The starting design is a 94-residue helical minibinder that rests its third and fourth helices against RelE, the mRNA-degrading endonuclease of a RelBE toxin-antitoxin system from Actinomycetes. Every structure and outcome described here is predicted by computation rather than measured.

Target sequence: MSDERLWRVELTSPAIRDLGRIPPRYASAIVEFLTAVLPIDPPRMGKPMHNELEGLQGARRGDYRVLYRIDQEQNALFVIRIDHCGRIYRTR

Starting design: DIKEIKKLGKKIIKFAKKVYKKAKDNKDLQKTVKKVIKVAKNAAKADKKTVLKKLRKYIVELAQHFGGASEEVQKLVSKVINLILDLHRTIANA

In silico complex, binder last:
Amino acid sequence: MSDERLWRVELTSPAIRDLGRIPPRYASAIVEFLTAVLPIDPPRMGKPMHNELEGLQGARRGDYRVLYRIDQEQNALFVIRIDHCGRIYRTR
Amino acid sequence: DIKEIKKLGKKIIKFAKKVYKKAKDNKDLQKTVKKVIKVAKNAAKADKKTVLKKLRKYIVELAQHFGGASEEVQKLVSKVINLILDLHRTIANA
């Protein structure tokens, strides 16, 4: 039986910059997603990306997409970008 | 496990002190780093829900006060994220 421990999470500098540009309450929800949801099963919590993003996974949290790379050998996921899904209608 | 939380808390404090020294011309960053040190010192014995809420808030603050986070701040953010992961693991095992 494989190790069922939580995956480690690393944020790249671009991902941290993305997070800093997001309104605080949404940013906090994304951090919760990165730490409580995504690490449970990183391959299944997202979908494979295509073209120039091939090799990355995309997972949606609200109006935001988390782009990450899975490293099976390190048992870690690397968050590359956190961007808006192209929708701008965000009423509070 | 409390031992894991204490071990990572010590690493966070050590690394956060390095960030504090290098951020001597950035008062907002220094304020947030002090908050991280304070929470990390008490993470093992404080209420886990309160610690989690503070750590998530401080990650957002670290990101907001750096337009292009330095390597040191990136590593501090990653260590704080992994402390959150260890705290969740402790809750899941309870």

Binder helix 3 lies across a helical face of the target, with R56, I59, V60 and A63 covering target residues from L19 to E32. Helix 4 follows the target strand from R8 to L11, where binder Q74 and N82 hydrogen-bond to the backbone, and also reaches target T35. Each mutant adds a single substitution to the best design so far and is compared with that design.

The first mutant, R89K, alters a helix 4 arginine that rests on target L6. Once R89K is in the sequence, predicted affinity is essentially unchanged. The lysine finds no stable partner, suggesting that the L6 contact contributes little in this pose. R89 stays.

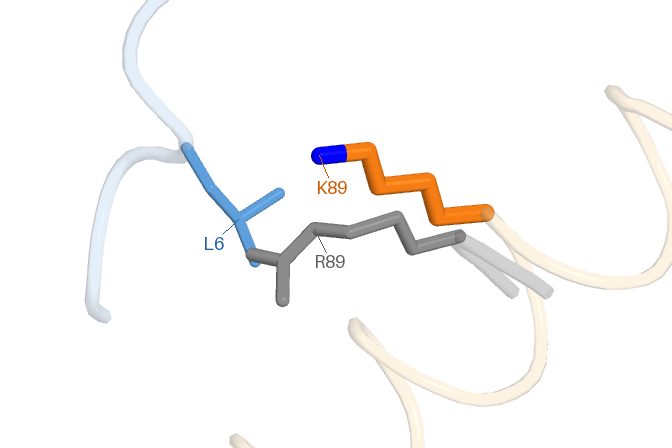
R89K beside target L6, with the old side chain in gray, the new one in orange and target residues in blue. Only one of the repeated predictions is pictured each time, with dashes for its possible hydrogen bonds; the text counts only contacts that most of the models share.

L85V shortens a helix 4 leucine that packs against target R8, V9, T35 and P39. For L85V, the model expects binding to rise. The valine retains only T35, so the gain does not come from added contacts; a smaller hydrophobic group may let the helix settle more comfortably. L85V is carried forward.

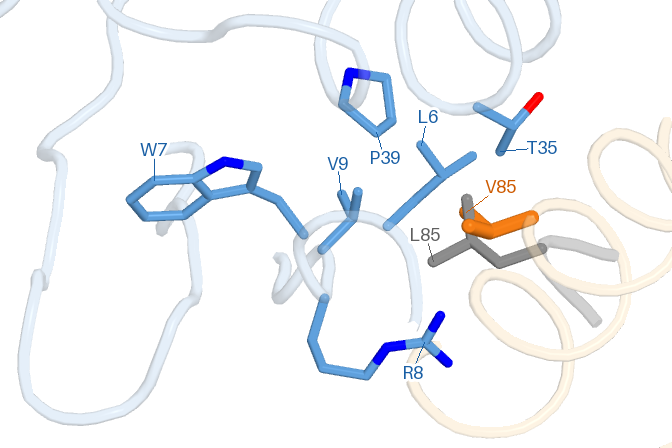
L85V with target L6, W7, R8, V9, T35 and P39.

Q64D puts a negative charge on helix 3, where glutamine lies against target G20. Against the target, Q64D makes for a binder of about the same predicted strength. The shorter aspartate only grazes G20, which has no side chain to pair with it. Q64 stays.

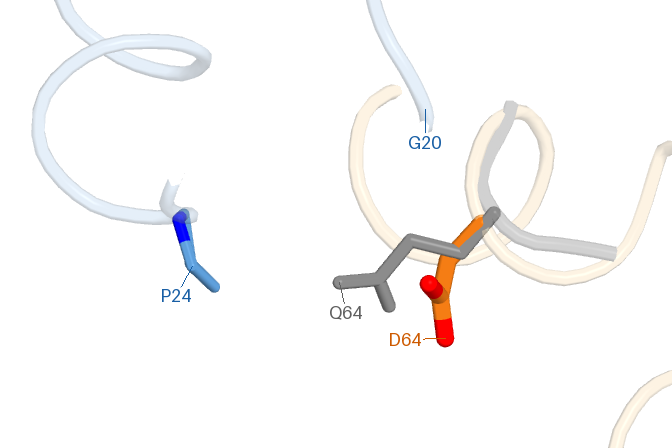
Q64D with target G20 and P24.

D86Y replaces a helix 4 aspartate that forms a salt bridge with target R8. Variant D86Y is predicted to be affinity-preserving. The tyrosine packs on target L6 instead, and binder R56 gains a hydrogen bond to target S28, while binder Q64 leaves G20 and Q74 loses a hydrogen bond to S13. These changes may offset one another, and D86 is retained.

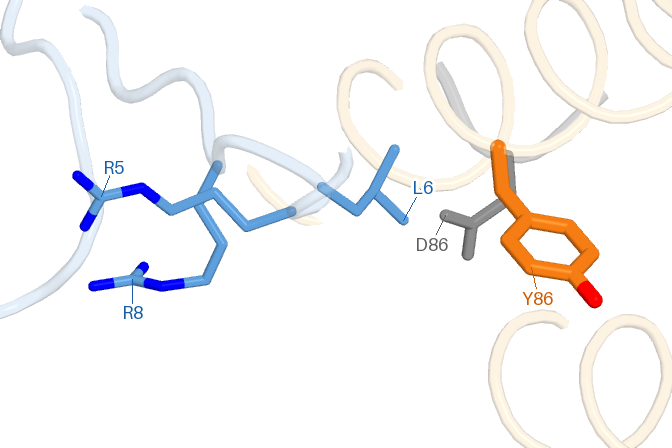
D86Y with target R5, L6 and R8.

I59L rearranges the branching of a helix 3 side chain that contacts target V31. The sequence containing I59L is modelled to bind about as tightly. Leucine also reaches V31, although binder I81 loses target L11. Either aliphatic shape seems to serve, and the substitution is not adopted.

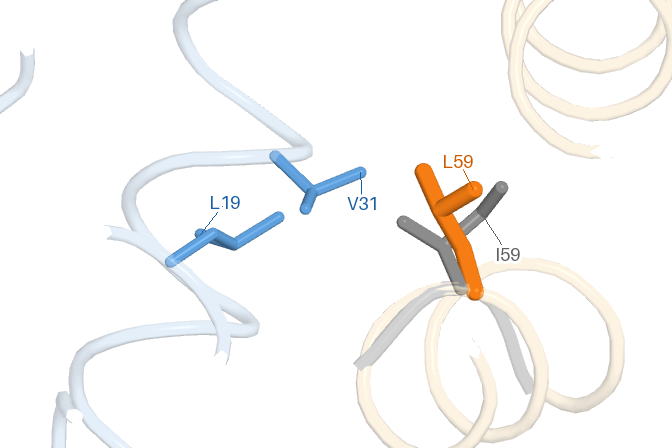
I59L with target L19 and V31.

V85P places proline within helix 4, where valine touches target T35. With V85P in the sequence, predicted affinity is far lower. The proline contacts target L6, T35 and P39, and helix 3 picks up new hydrogen bonds, but the Q74 bond to the target L11 backbone and the D86 salt bridge to target R8 disappear. Proline lacks the amide hydrogen that a helix needs and probably distorts this one. V85 stays.

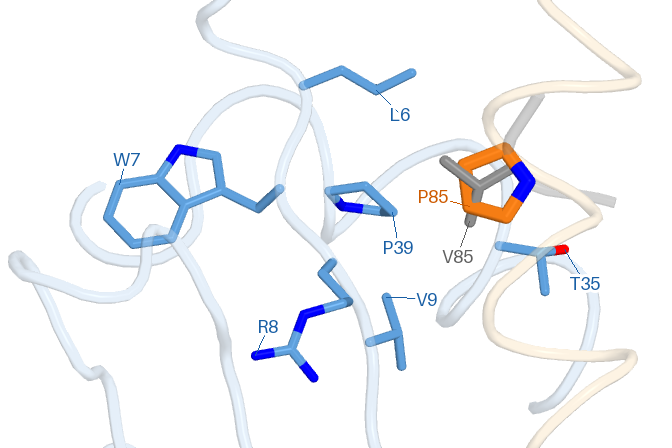
V85P with target L6, W7, R8, V9, T35 and P39.

D86S exchanges the partner of target R8 for a small, neutral residue. For D86S, the model expects binding to hold. Serine gives up the salt bridge and only brushes target L6. Together with the tyrosine result, this suggests that the charge pair is dispensable, though D86 remains in the design.

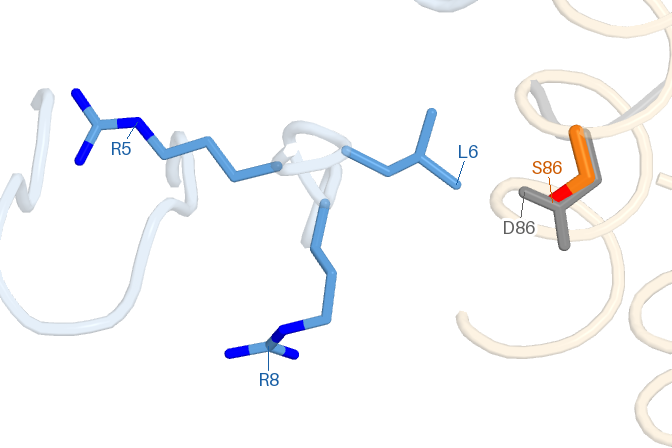
D86S with target R5, L6 and R8.

F66N removes a helix 3 aromatic ring that lies over target S13, I16 and R17. Against the target, F66N is predicted to make an equivalent binder. Asparagine has no lasting contact there, and the contacts do not explain why losing the ring costs so little. F66 is kept.

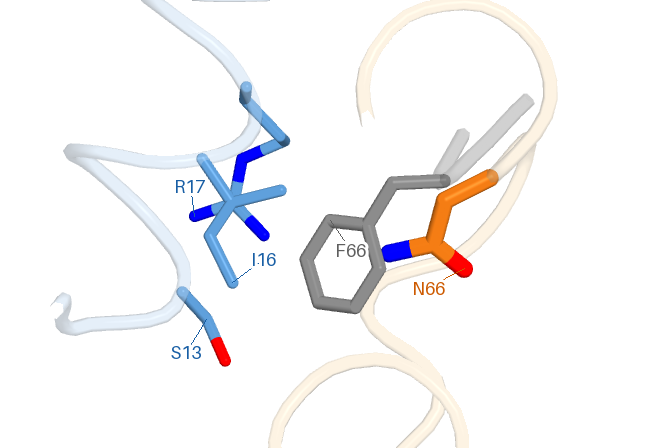
F66N with target S13, I16 and R17.

A63I enlarges a helix 3 alanine that sits on target L19. Variant A63I is computed to preserve affinity. Isoleucine reaches both I16 and L19, and binder R56 forms a salt bridge with target E32, but R56 and I59 both lose target V31. Packing appears to be redistributed without net benefit, so A63 stays.

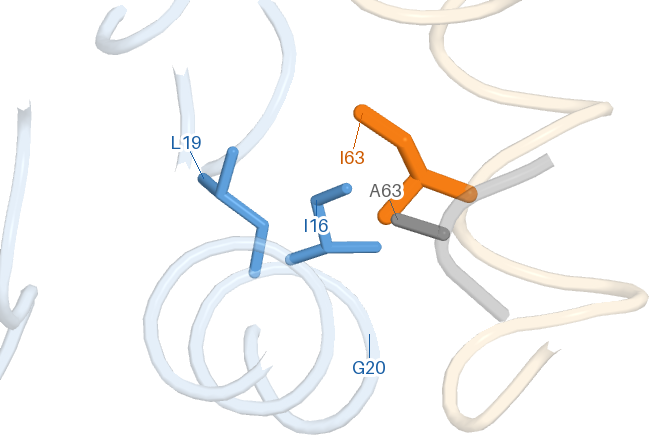
A63I with target I16, L19 and G20.

H88S trims a helix 4 histidine that contacts target T35 and A36. The sequence containing H88S is expected to bind with similar tightness. Serine keeps only A36, implying that the ring's contact with T35 is not essential. The substitution is set aside.

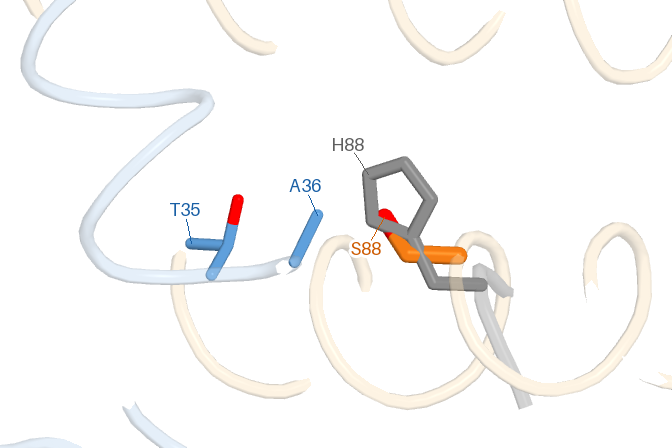
H88S with target T35 and A36.

Q64R introduces a long, positive side chain in place of the glutamine on target G20. Once Q64R is present, predicted affinity is much as before. Arginine extends to target P24 as well as G20 but gains no salt bridge, which may be why its reach brings no benefit. Q64 stays.

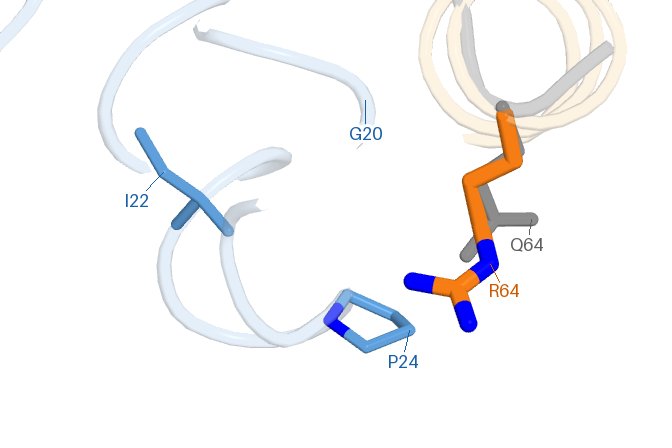
Q64R with target G20, I22 and P24.

F15Y adds a hydroxyl to a helix 1 phenylalanine that has no stable contact with the target. For F15Y, the model expects binding to rise. The tyrosine makes no stable target contact either, but the pose shifts. Binder V60 gains target V31, I81 gains I16 and N82 gains E10, while V60 leaves S28, Q64 draws away from G20 and Q74 loses its bond to the L11 backbone. The effect is presumably indirect, perhaps through the packing of the binder's own helices. F15Y is carried forward with L85V.

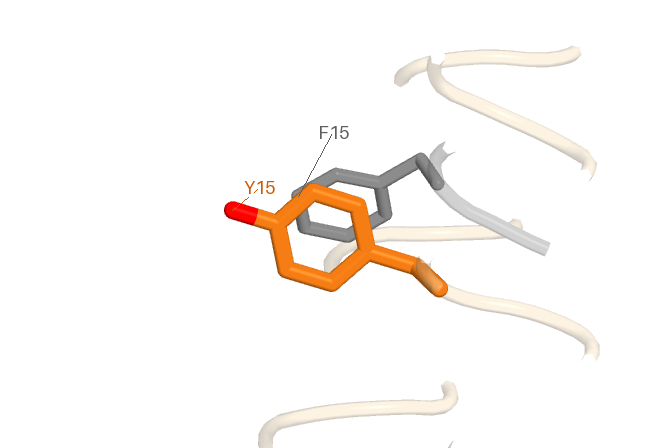
F15Y, with no target residue near enough to be drawn.

A63Y brings a large aromatic ring to the alanine position facing target L19. Against the target, A63Y makes for a worse predicted binder. Tyrosine contacts L19 and G20, and binder N82 gains packing on target L11. Since isoleucine was tolerated here, albeit before the pose shifted, the ring may exceed the room between the helices. A63 stays.

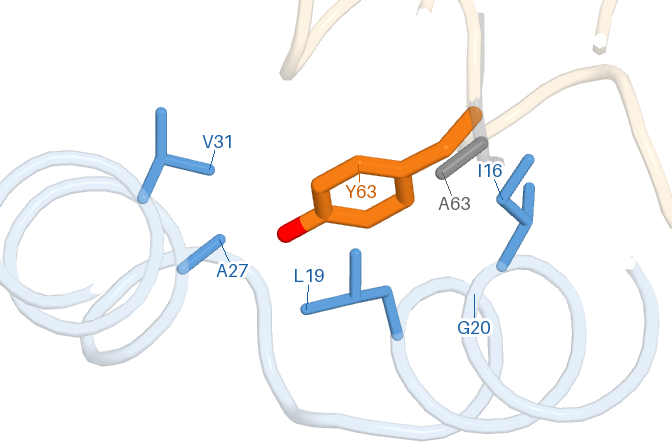
A63Y with target I16, L19, G20, A27 and V31.

V60M lengthens a helix 3 valine that now rests on target A27 and V31. Variant V60M is predicted to leave affinity about level. Methionine keeps A27 and trades V31 for P24 and S28, apparently an even exchange along the same target helix. V60 is retained.

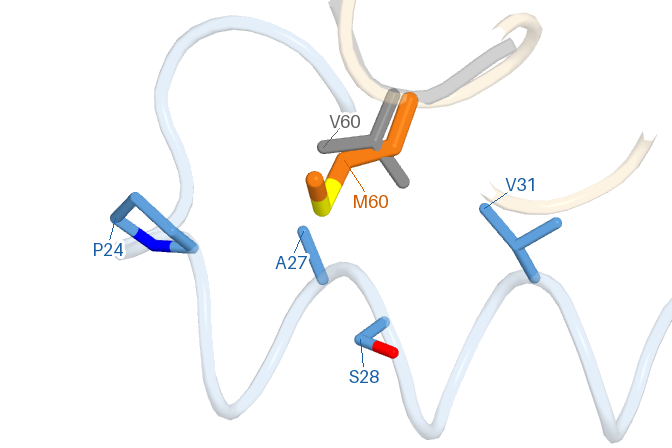
V60M with target P24, A27, S28 and V31.

Q64L makes hydrophobic a position whose glutamine now only skims target G20 and P24. The sequence containing Q64L is computed to bind about equally well. Leucine has just a glancing contact with G20, while binder V60 regains target S28. Probably too little of the leucine is buried to matter, and it is not adopted.

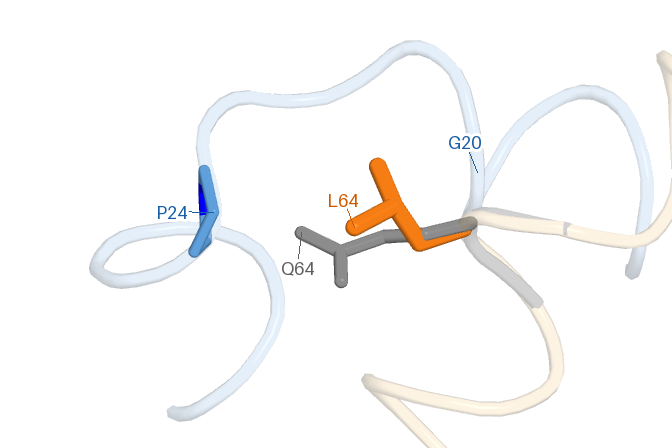
Q64L with target G20 and P24.

F66Q substitutes a flexible amide for the ring covering target S13, I16 and R17. With F66Q in place, affinity is predicted to be roughly unchanged. The new glutamine scarcely meets I16 and R17, and binder Q64 gains a hydrogen bond to the target I22 backbone. As with asparagine, the ring appears replaceable, but F66 stays.

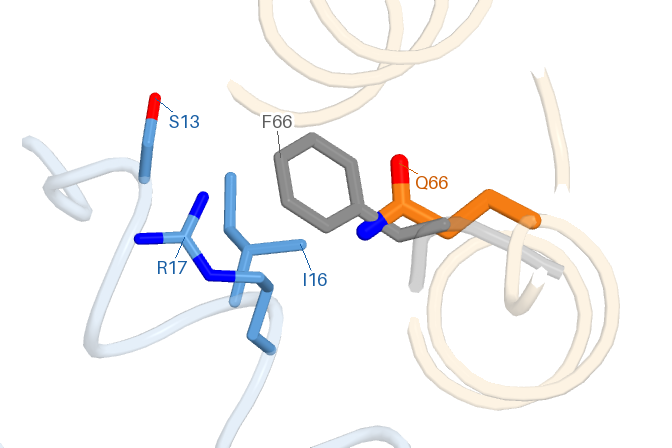
F66Q with target S13, I16 and R17.

R56Q removes the charge from a helix 3 residue that packs against target V31 and E32. For R56Q, the model expects binding to hold. Glutamine maintains both contacts and hydrogen-bonds to target T35, suggesting that a positive charge is unnecessary despite the nearby glutamate. R56 is kept.

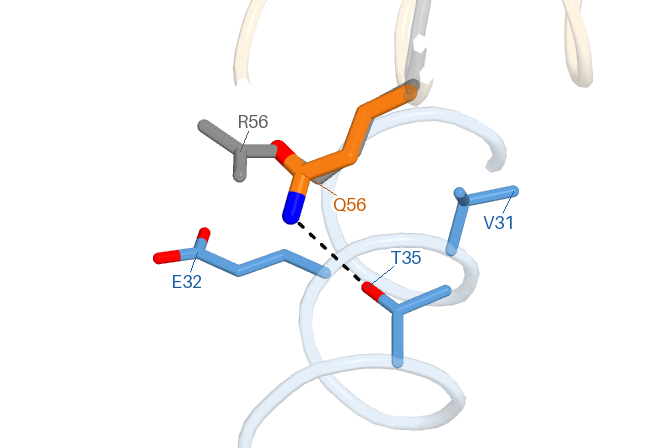
R56Q with target V31, E32 and T35.

Q64M offers a flexible, nonpolar replacement for the glutamine just within reach of target G20 and P24. Against the target, Q64M makes for a comparable binder in the prediction. Methionine settles on P24 to no evident advantage, consistent with a peripheral position that accepts varied chemistry. Q64 stays.

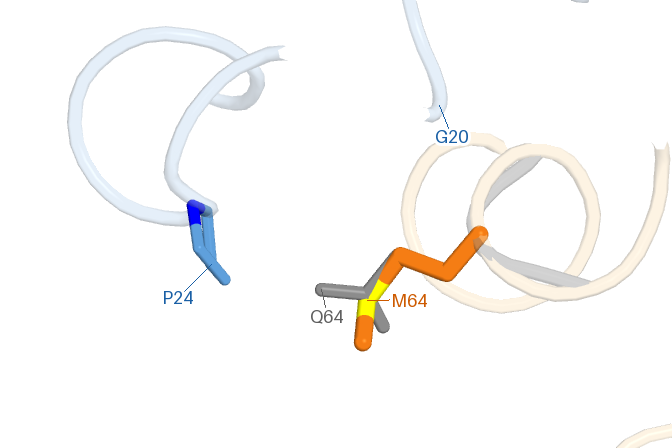
Q64M with target G20 and P24.

A16L enlarges a helix 1 alanine that makes no sustained contact with the target. Variant A16L is predicted to be affinity-preserving. The leucine likewise stays off the interface and seems to offer no indirect benefit, so it is not kept.

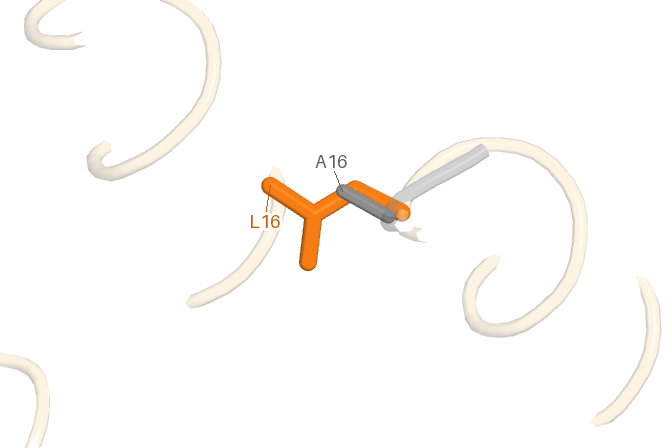
A16L, with no target residue near enough to be drawn.

The best design overall carries L85V and F15Y. It is predicted to bind far better than the starting design, and its interface is modelled with confidence.

Final design: DIKEIKKLGKKIIKYAKKVYKKAKDNKDLQKTVKKVIKVAKNAAKADKKTVLKKLRKYIVELAQHFGGASEEVQKLVSKVINLIVDLHRTIANA

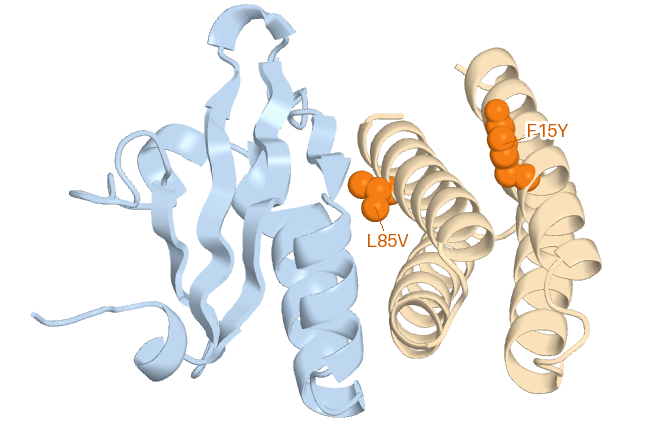
The final complex, with the target in pale blue, the binder in pale orange and the side chains changed by L85V and F15Y as orange spheres.

For this target, the predictions favor nonpolar packing on its helical face combined with hydrogen bonds to the backbone near its N terminus. In the final model, binder I59, V60, A63 and I81 cover target V31, A27, L19 and I16. Positions 59 and 60 accept alternative nonpolar side chains, and position 63 accepts alanine or isoleucine. Along the target strand and the preceding loop, binder V85 now packs on V9, polar N82 bonds to the backbone of L11, R89 to that of L6 and W7, and N93 to that of L6. Positions 81, 82 and 93 were never varied, and 89 only in the starting pose, so their requirements are inferred from the structure.

The clearest predicted preferences are for a compact valine at binder position 85 and for tyrosine at position 15, away from the interface. Positions 56, 64, 66, 86 and 88 tolerate every replacement tried, and neither added contacts nor altered charge there improves predicted binding. The features to avoid are a bulky aromatic ring at position 63 and, above all, proline at position 85 within helix 4.